# Designing a nanobody against a bacterial cupin

The target is a bacterial protein of the cupin family, possibly a single domain of it. The site is a stretch of strands and neighbouring loops where aromatic side chains sit among glutamates and lysines. The binder is a nanobody of 114 residues.

Target sequence: MIEKYNIFDEIPIDKNQEIFFEIFKNEKIKIEKIVSNGQKSPENFWYEQEKSEYILLLEGFAILQFEDFEVELKKGDCLNIKAFQKHRVKFTSLDEPTIWFAVFY

Starting binder sequence: QVQLVETGGGLVQPGGSLRLSCTASGFKYRIAYMTWYRQAPGKQRELVAVIEDFLDNTNYTDSVRGRFTISRDNTKNMVYLQMNSLKPEDTAVYYCNVNLSTSWGQGTQVTVSS

Predicted complex (target, then binder):
């Protein structure tokens, strides 16, 4: 069965937590939509994950912090985070939702 | 309303073990990852362990790696922290969190003292 999904059909506003939607998953990849409403990684919290992650920012603004540098992300920006590369979310916009499309491969 | 309830703390001797539990309720959305933090008196809250809901991806702060084990029961929305080889430096109030929530429970006190 073909299931069409529009990323923008569900954009909840929740200041108290990030919201995660599973778009697709099999044994090789996972695809998520993530909605941030000002959430960021806690101090000294670093993601270091087994799978590589390709990110597209669909809306909003964010700052990703890596061990030696930061990357600002605006609508339409894409980047690839390699497996085990430490990163954290330093900032997400406080006055609009930030919508992430993430592929874990 | 998100509610987090931590249990399992107590007084134990150095080298002892405790198992902490956290129940999460009141969530509208999928819990994608859960974390344990701890806060000693007069210090900032620090990350202890994290577990994602897929592939048993876990990570630990260096001071507990090899001694503590985080796990979860997805059917019950529970997360656990098995703490072995406890040291006086592990004395703190332990808190769980889900999805970077701003909601916090009361925590559970762990005291390691001879």
């Amino acid at each position: 069965m073909i299931e069409k999904y529009n990323i923008f059909d569900e954009i909840p506003i929740d200041k108290n937590q990030e919201i995660f939607f599973e778009i697709f998953k099999n044994e090789k990849i996972k695809i998520e939509k993530i909605v941030s409403n000002g959430q960021k990684s806690p101090e000294n919290f670093w993601y270091e994950q087994e799978k590589s992650e390709y990110i597209l920012l669909l809306e909003g603004f964010a700052i990703l912090q890596f061990e030696d540098f930061e990357v600002e992300l605006k609508k339409g920006d894409c980047l690839n985070i390699k497996a085990f590369q430490k990163h954290r979310v330093k900032f997400t916009s406080l006055d609009e939702p930030t919508i992430w499309f993430a592929v874990f491969y | 309303q998100v509610q987090l309830v931590e249990t399992g703390g107590g007084l134990v001797q150095p080298g002892g073990s405790l198992r902490l539990s956290c129940t999460a309720s009141g969530f509208k959305y999928r819990i994608a990852y859960m974390t344990w933090y701890r806060q000693a008196p007069g210090k900032q809250r620090e990350l202890v362990a994290v577990i994602e809901d897929f592939l048993d991806n876990t990570n630990y702060t260096d001071s507990v790696r090899g001694r503590f084990t985080i796990s979860r029961d997805n059917t019950k929305n529970m997360v656990y922290l098995q703490m072995n080889s406890l040291k006086p430096e592990d004395t703190a109030v332990y808190y769980c969190n889900v999805n970077l929530s701003t909601s916090w429970g009361q925590g559970t006190q762990v005291t390691v003292s001879s």

Every structure and outcome here is computed; none is measured. Residues are numbered sequentially along each chain, not by an antibody scheme, and all substitutions are in the binder.

Initially, the binder's CDR1 lies against target Ile19 and Phe20, its CDR2 reaches target Lys25, Lys30, Phe45 and Lys51, and its CDR3 meets target Asn16 and Pro42.

## Round 1

Would ordering Y29E, Y33R and S101Y together give a better binder than the starting design?

Prediction: No, a worse one. Binder Tyr29 originally rests on target Pro12 and Ile19, Tyr33 on target Phe20, and Ser101 hydrogen-bonds to the backbone of target Asn16. The variant cannot be placed reliably. Putting charges against nonpolar surfaces may be the cost.

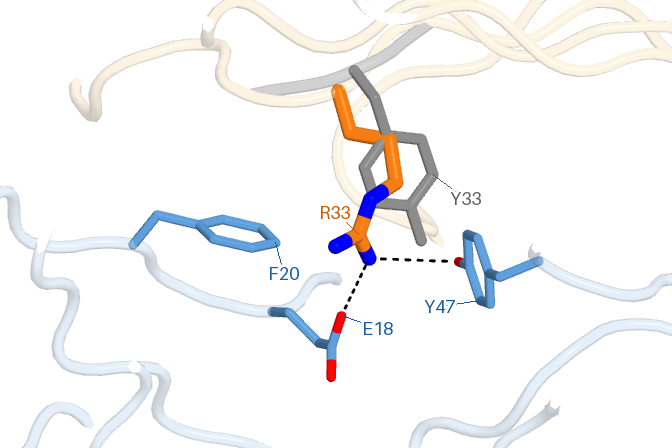
Y33R near target Glu18, Phe20 and Tyr47, with the old side chain gray, the new one orange and target residues blue. Dashes in these pictures mark polar contacts in a single prediction; a bond that most other predictions lack is treated as absent in the text.

## Round 2

Does a variant with R30Y, Y33F and L100F bind the target more tightly than the best design so far?

Prediction: Yes, more tightly, so all three are kept. In CDR1, Tyr30 gives up arginine's salt bridge to target Glu32, but lies against target Phe20, Phe21 and Glu22, hydrogen-bonding to the last. Binder Phe33 adds target Tyr47 to its Phe20 contact, and in CDR3, Phe100 adds target Phe45 to Pro42. Broader aromatic packing plausibly outweighs the lost polar bonds, though the credit cannot be divided.

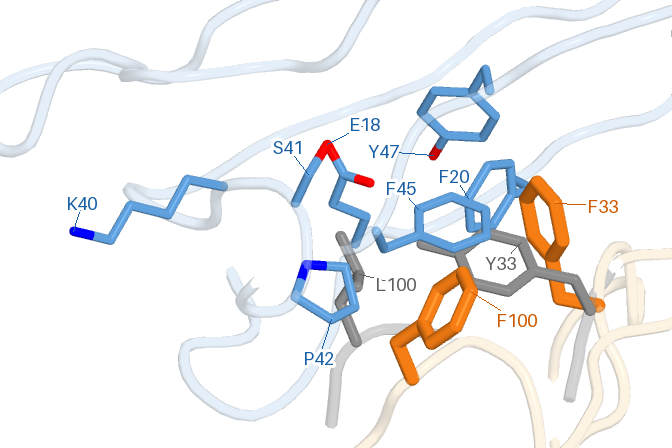
L100F and Y33F among target Phe20, Pro42, Phe45 and Tyr47.

## Round 3

Does a variant with Y29L, D53E and N59F bind less well than the best design so far?

Prediction: No, about as well, and it is not kept. Binder Leu29 holds target Ile19 but loses Pro12. In CDR2, the longer Glu53 pairs with target Lys30 as well as Lys25, while Phe59 trades a hydrogen bond to target Trp46's backbone for contact with target Phe45. Gains and losses may cancel.

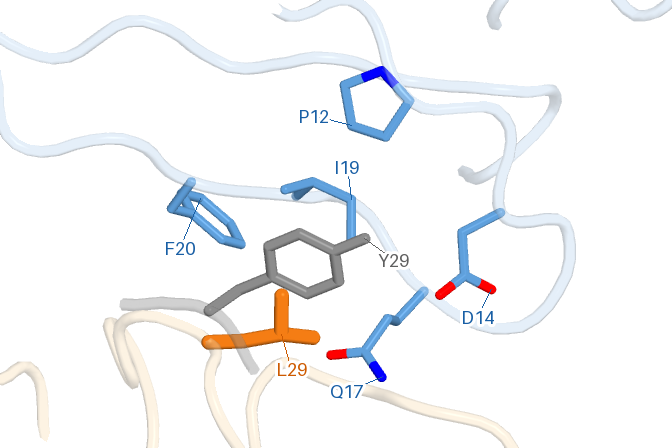
Y29L beside target Pro12 and Ile19.

## Round 4

Would ordering E52D, D56G, T58R and T102E together give a better binder?

Prediction: No, an equivalent one, so nothing changes. The three CDR2 positions have little or no contact before or after. Binder Glu102 loses one of threonine's hydrogen bonds to target Asn16 but retains the packing and the backbone pairing, which needs no particular side chain.

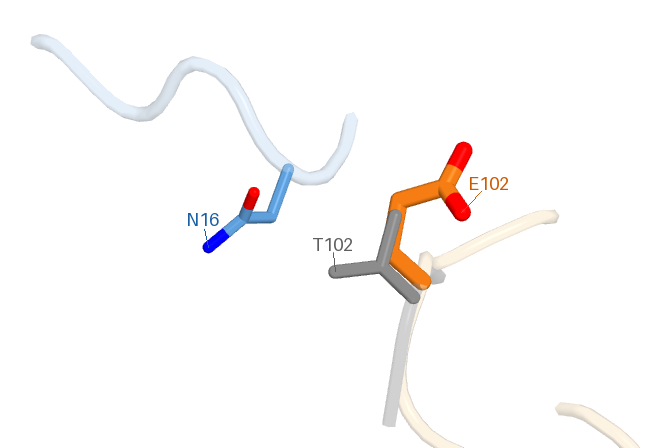
T102E beside target Asn16.

## Round 5

Does the F54I variant bind more tightly than the best design so far?

Prediction: No, binding is essentially unchanged, and Phe54 stays. Isoleucine loses the ring's contacts with target Lys25 and Ile29 but keeps Lys30, Lys51 and Phe104. Lysine stems are nonpolar, so a smaller hydrophobic residue apparently suffices.

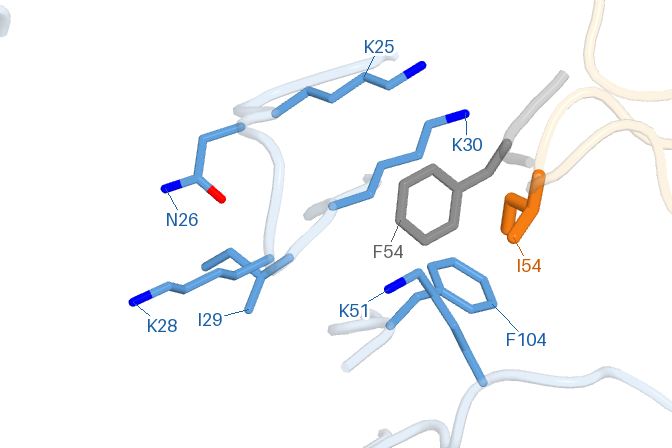
F54I among target Lys25, Ile29, Lys30, Lys51 and Phe104.

## Round 6

Does a variant with Y30W, F54D and N99V bind less well than the best design so far?

Prediction: Yes, far less well, with no dependable bound structure. Binder Tyr30 and Asn99 both contact target Phe20 beforehand, so tryptophan or valine might disturb that patch. Aspartate at 54 could complement the target's lysines but offers little nonpolar surface. Any of the three could be responsible.

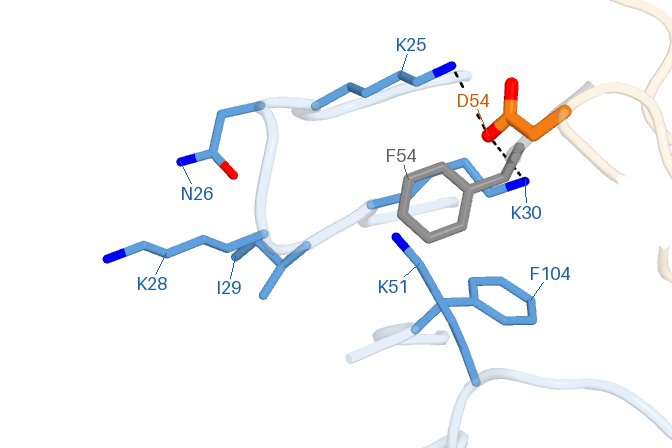
F54D near target Lys25, Lys30, Lys51 and Phe104.

## Round 7

Would ordering F33D with D53K give a better binder?

Prediction: No, a far worse one, whose position on the target is unresolved. F33D replaces the ring touching target Phe20 and Tyr47 with a charge. D53K could relieve repulsion from target Glu22, but puts a positive charge where aspartate paired with target Lys25. Both are plausible liabilities.

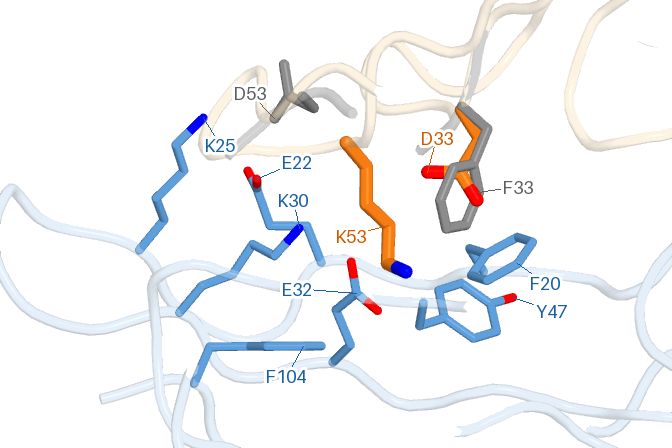
D53K and F33D, laid onto the earlier design's pose, near target Phe20, Glu22, Lys25 and Tyr47.

## Round 8

Does a variant with Y29I, L55F and S101D bind more tightly than the best design so far?

Prediction: No, binding is much weaker, and no trustworthy arrangement emerges. Binder Tyr29 previously meets target Pro12 and Ile19, Leu55 meets target Lys51, and Ser101 meets target Gln17. These contacts do not explain so large a loss.

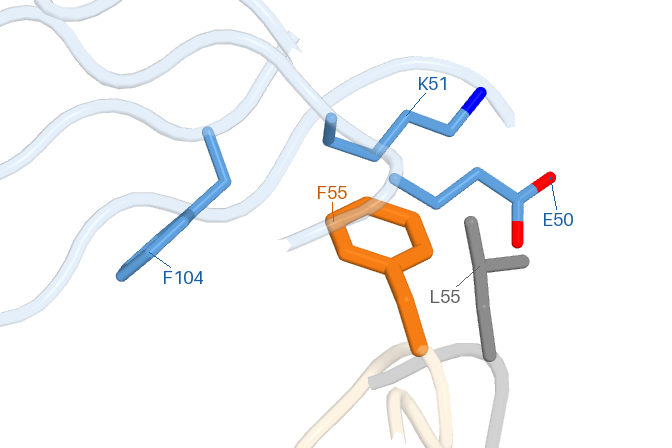
L55F near target Glu50, Lys51 and Phe104.

## Round 9

Does a variant with Y30A, V50Q and N57Y bind less well than the best design so far?

Prediction: Yes, less well. Binder Ala30 pairs with target Phe20's backbone but loses Phe21 and Glu22. In CDR2, Gln50 brings a polar group to target Phe45, while Tyr57 extends its contact across target Glu48 to Glu50. Binder Phe33 also loses target Tyr47, so poorer aromatic packing may be the cause.

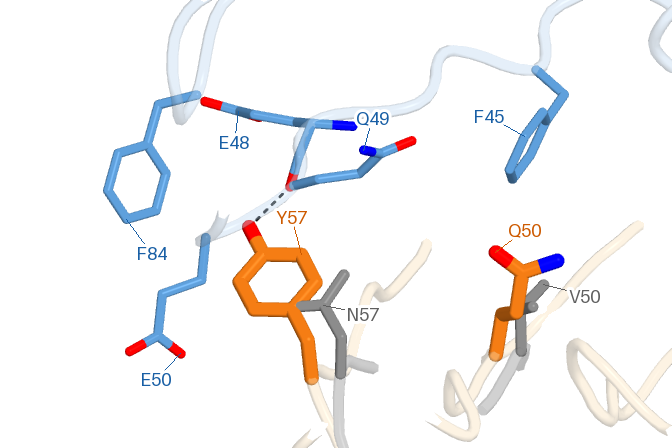
N57Y and V50Q near target Phe45, Glu48, Gln49 and Glu50.

## Round 10

Would ordering Y30L with T58R give a better binder?

Prediction: Yes, a better one, and both are carried forward. Binder Leu30 gives up tyrosine's hydrogen bond to target Glu22 and its Phe21 contact, but still touches Phe20 and Glu22 and pairs with Phe20's backbone. Binder Asp53 gains a salt bridge to target Lys30, while nearing Glu32. Position 58 has no lasting contact before or after, which suggests, without proving, that leucine helps CDR1 settle.

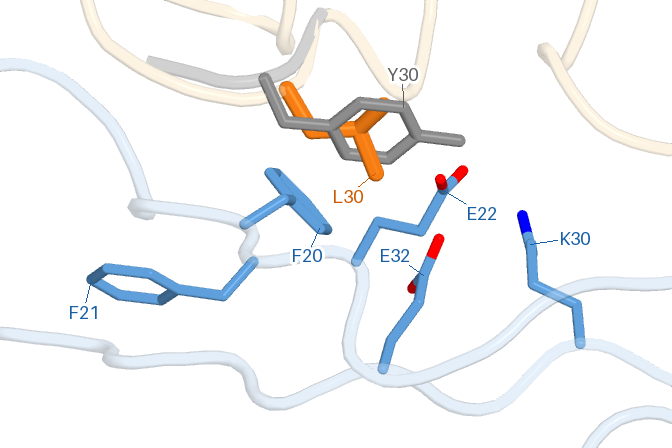
Y30L near target Phe20, Phe21, Glu22 and Lys30.

## Round 11

Does the F100R variant bind more tightly than the best design so far?

Prediction: No, binding is much weaker. Binder Phe100 now sits against target Pro42, Phe45 and Tyr47. Arginine leaves all three for a salt bridge with target Glu18 and a hydrogen bond to target Lys40's backbone. These polar bonds apparently cannot replace the ring's packing.

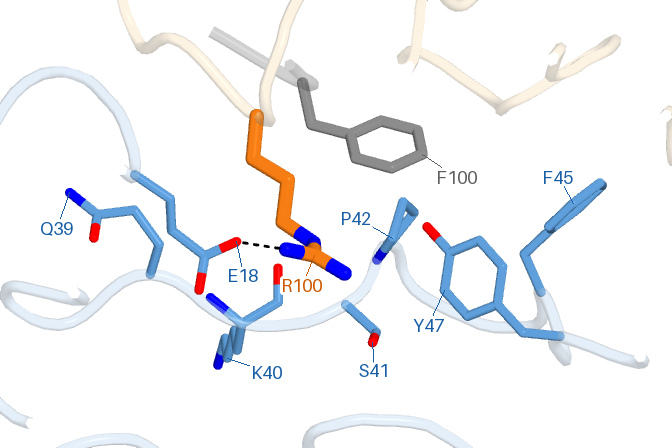
F100R among target Glu18, Lys40, Pro42, Phe45 and Tyr47.

## Round 12

Does a variant with Y29W, L30G and F54G bind less well than the best design so far?

Prediction: Yes, far less well. Binder Trp29 retains target Pro12, Ile19 and Phe21, and hydrogen-bonds to target Asp14 instead of Glu10. Gly30 loses the backbone pairing and only grazes target Phe20, while Gly54 gives up nearly all of phenylalanine's contacts. The glycines are the likelier cause, since they remove packing and can loosen loops.

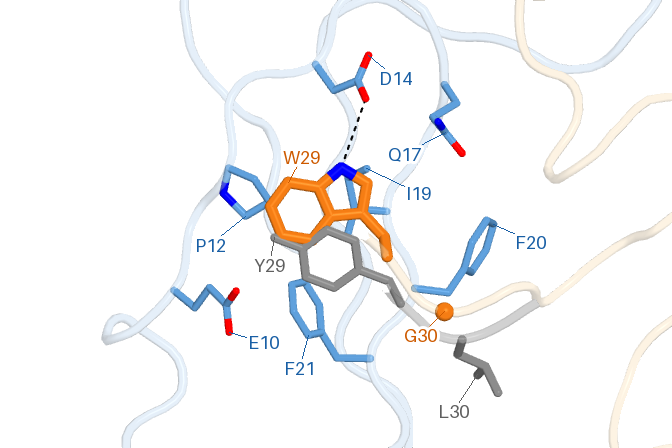
Y29W and L30G near target Pro12, Asp14, Ile19, Phe20 and Phe21.

## Round 13

Would ordering N57M with T102V give a better binder?

Prediction: No, an equivalent one, and neither is kept. Binder Met57 exchanges a hydrogen bond to target Glu48's backbone and contact with Gln49 for packing against target Tyr47. Binder Val102, like glutamate earlier, loses one hydrogen bond to target Asn16 but preserves the backbone pairing.

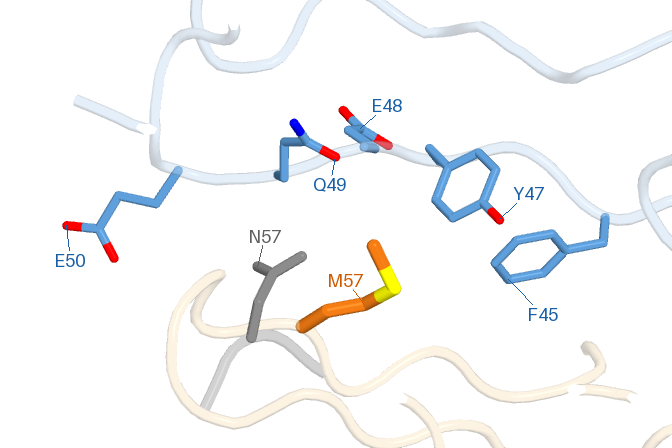
N57M near target Tyr47, Glu48 and Gln49.

## Round 14

Does the F100L variant bind more tightly than the best design so far?

Prediction: No, binding is much weaker. Leucine still touches target Pro42 and Phe45 but no longer reaches Tyr47. Hydrophobicity alone seems insufficient here; the ring's size and flat shape probably matter.

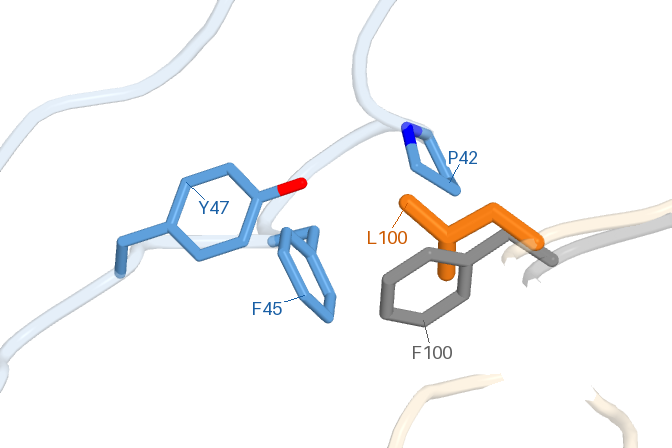
F100L beside target Pro42, Phe45 and Tyr47.

## Round 15

Does the L30N variant bind less well than the best design so far?

Prediction: No, it binds better, and Asn30 is adopted. Asparagine keeps the backbone pairing and packing with target Phe20 and drops the contact with target Glu22. No new interaction accounts for the gain.

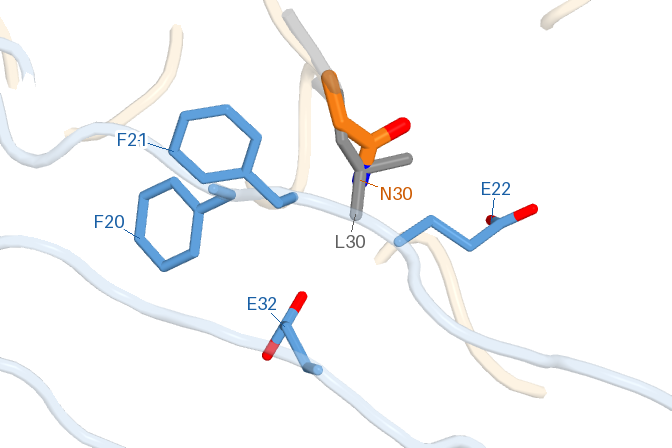
L30N near target Phe20, Glu22 and Glu32.

## Round 16

Would ordering F33P give a better binder?

Prediction: No, a far worse one, without a credible docked position. Proline removes the ring spanning target Phe20 and Tyr47 and also constrains the binder's backbone. Either could explain the loss.

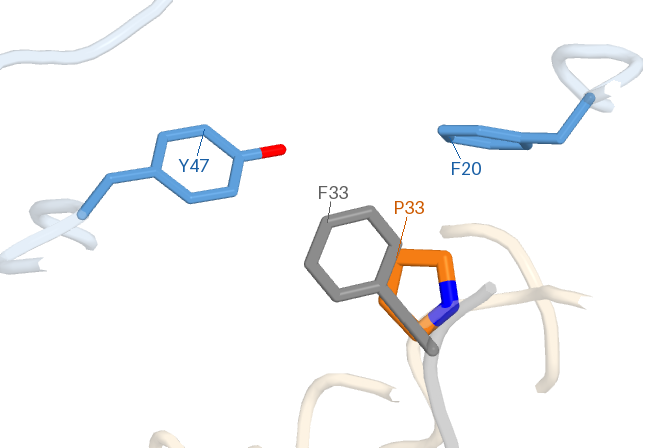
F33P beside target Phe20 and Tyr47.

## Round 17

Does the D53E variant bind more tightly than the best design so far?

Prediction: No, binding is weaker. Glutamate keeps aspartate's salt bridge to target Lys30 and replaces a backbone hydrogen bond to target Lys25 with a salt bridge, while remaining near target Glu22. Elsewhere, binder Tyr29 loses target Glu10. The charge pairing looks favorable, so the local contacts do not readily explain the result.

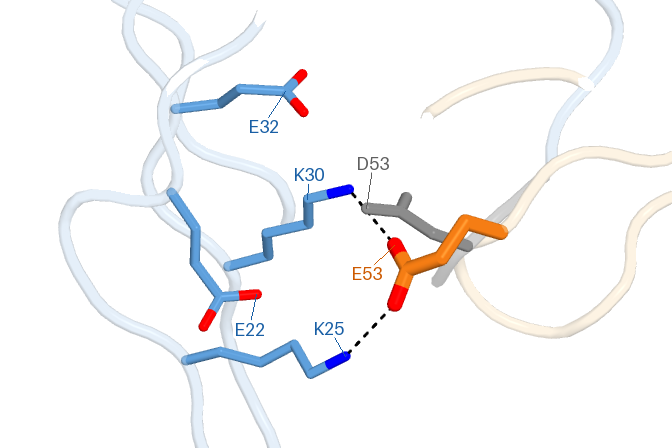
D53E among target Glu22, Lys25, Lys30 and Glu32.

## Round 18

Does a variant with N30L, E52D, D53E and L55G bind less well than the best design so far?

Prediction: No, it binds better, and all four are kept. Binder Leu30 retains its hold on target Phe20 and adds contact with Glu32. Binder Glu53 still pairs with target Lys30 and remains near Glu32, but is clear of Glu22. Binder position 52 only brushes target Gln49 either way, and Gly55 gives up target Lys51. Asparagine beat leucine at 30 and D53E alone did worse, so context seems to matter; perhaps glycine lets CDR2 rearrange.

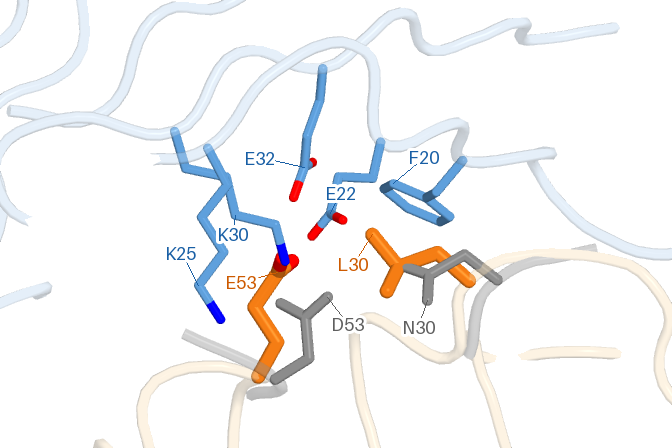
N30L and D53E near target Phe20, Glu22, Lys30 and Glu32.

## The resulting design

The round 18 design is the best overall, with a confidently modelled interface and far better predicted binding than the start. It carries R30L, Y33F, E52D, D53E, L55G, T58R and L100F. In this complex, binder Arg58 touches target Glu48 and Phe84 and hydrogen-bonds to Glu48's backbone.

Final binder sequence: QVQLVETGGGLVQPGGSLRLSCTASGFKYLIAFMTWYRQAPGKQRELVAVIDEFGDNRNYTDSVRGRFTISRDNTKNMVYLQMNSLKPEDTAVYYCNVNFSTSWGQGTQVTVSS

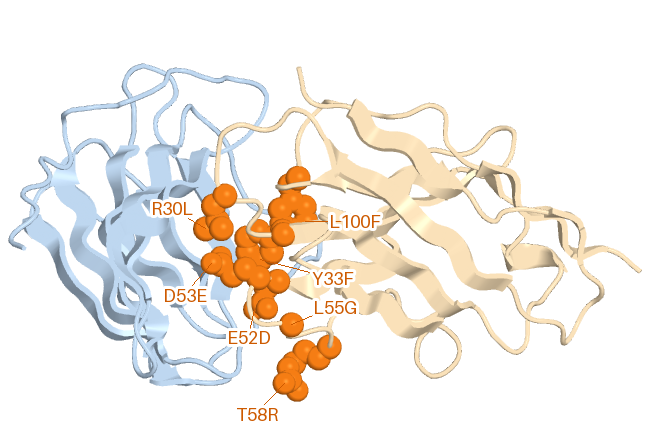
The whole final complex, with the target pale blue, the binder pale orange and side chains that differ from the start as orange spheres.

## What this target wants

The predictions favor phenylalanine at binder position 100, against target Pro42 and Phe45, and at 33, against target Phe20 and Tyr47. Binder Leu47 and Val50 add nonpolar cover to target Phe45, and Tyr29 covers target Ile19 and Phe21. Position 54 suits a hydrophobic residue, phenylalanine or isoleucine, against the target's lysine stems and Phe104.

At binder position 30, they favor a medium side chain, leucine or asparagine, with the backbone paired to target Phe20. Position 53 suits an acid facing target Lys30, its preferred length depending on context. Position 102 tolerates different side chains while its backbone pairs with target Asn16.

The predictions argue most directly against arginine or leucine at 100 and proline at 33. Charges at 33 or 54, lysine at 53, and glycine at 30 and 54 also look risky, though they appear only alongside other substitutions. An extra salt bridge is not expected to make up for lost aromatic packing.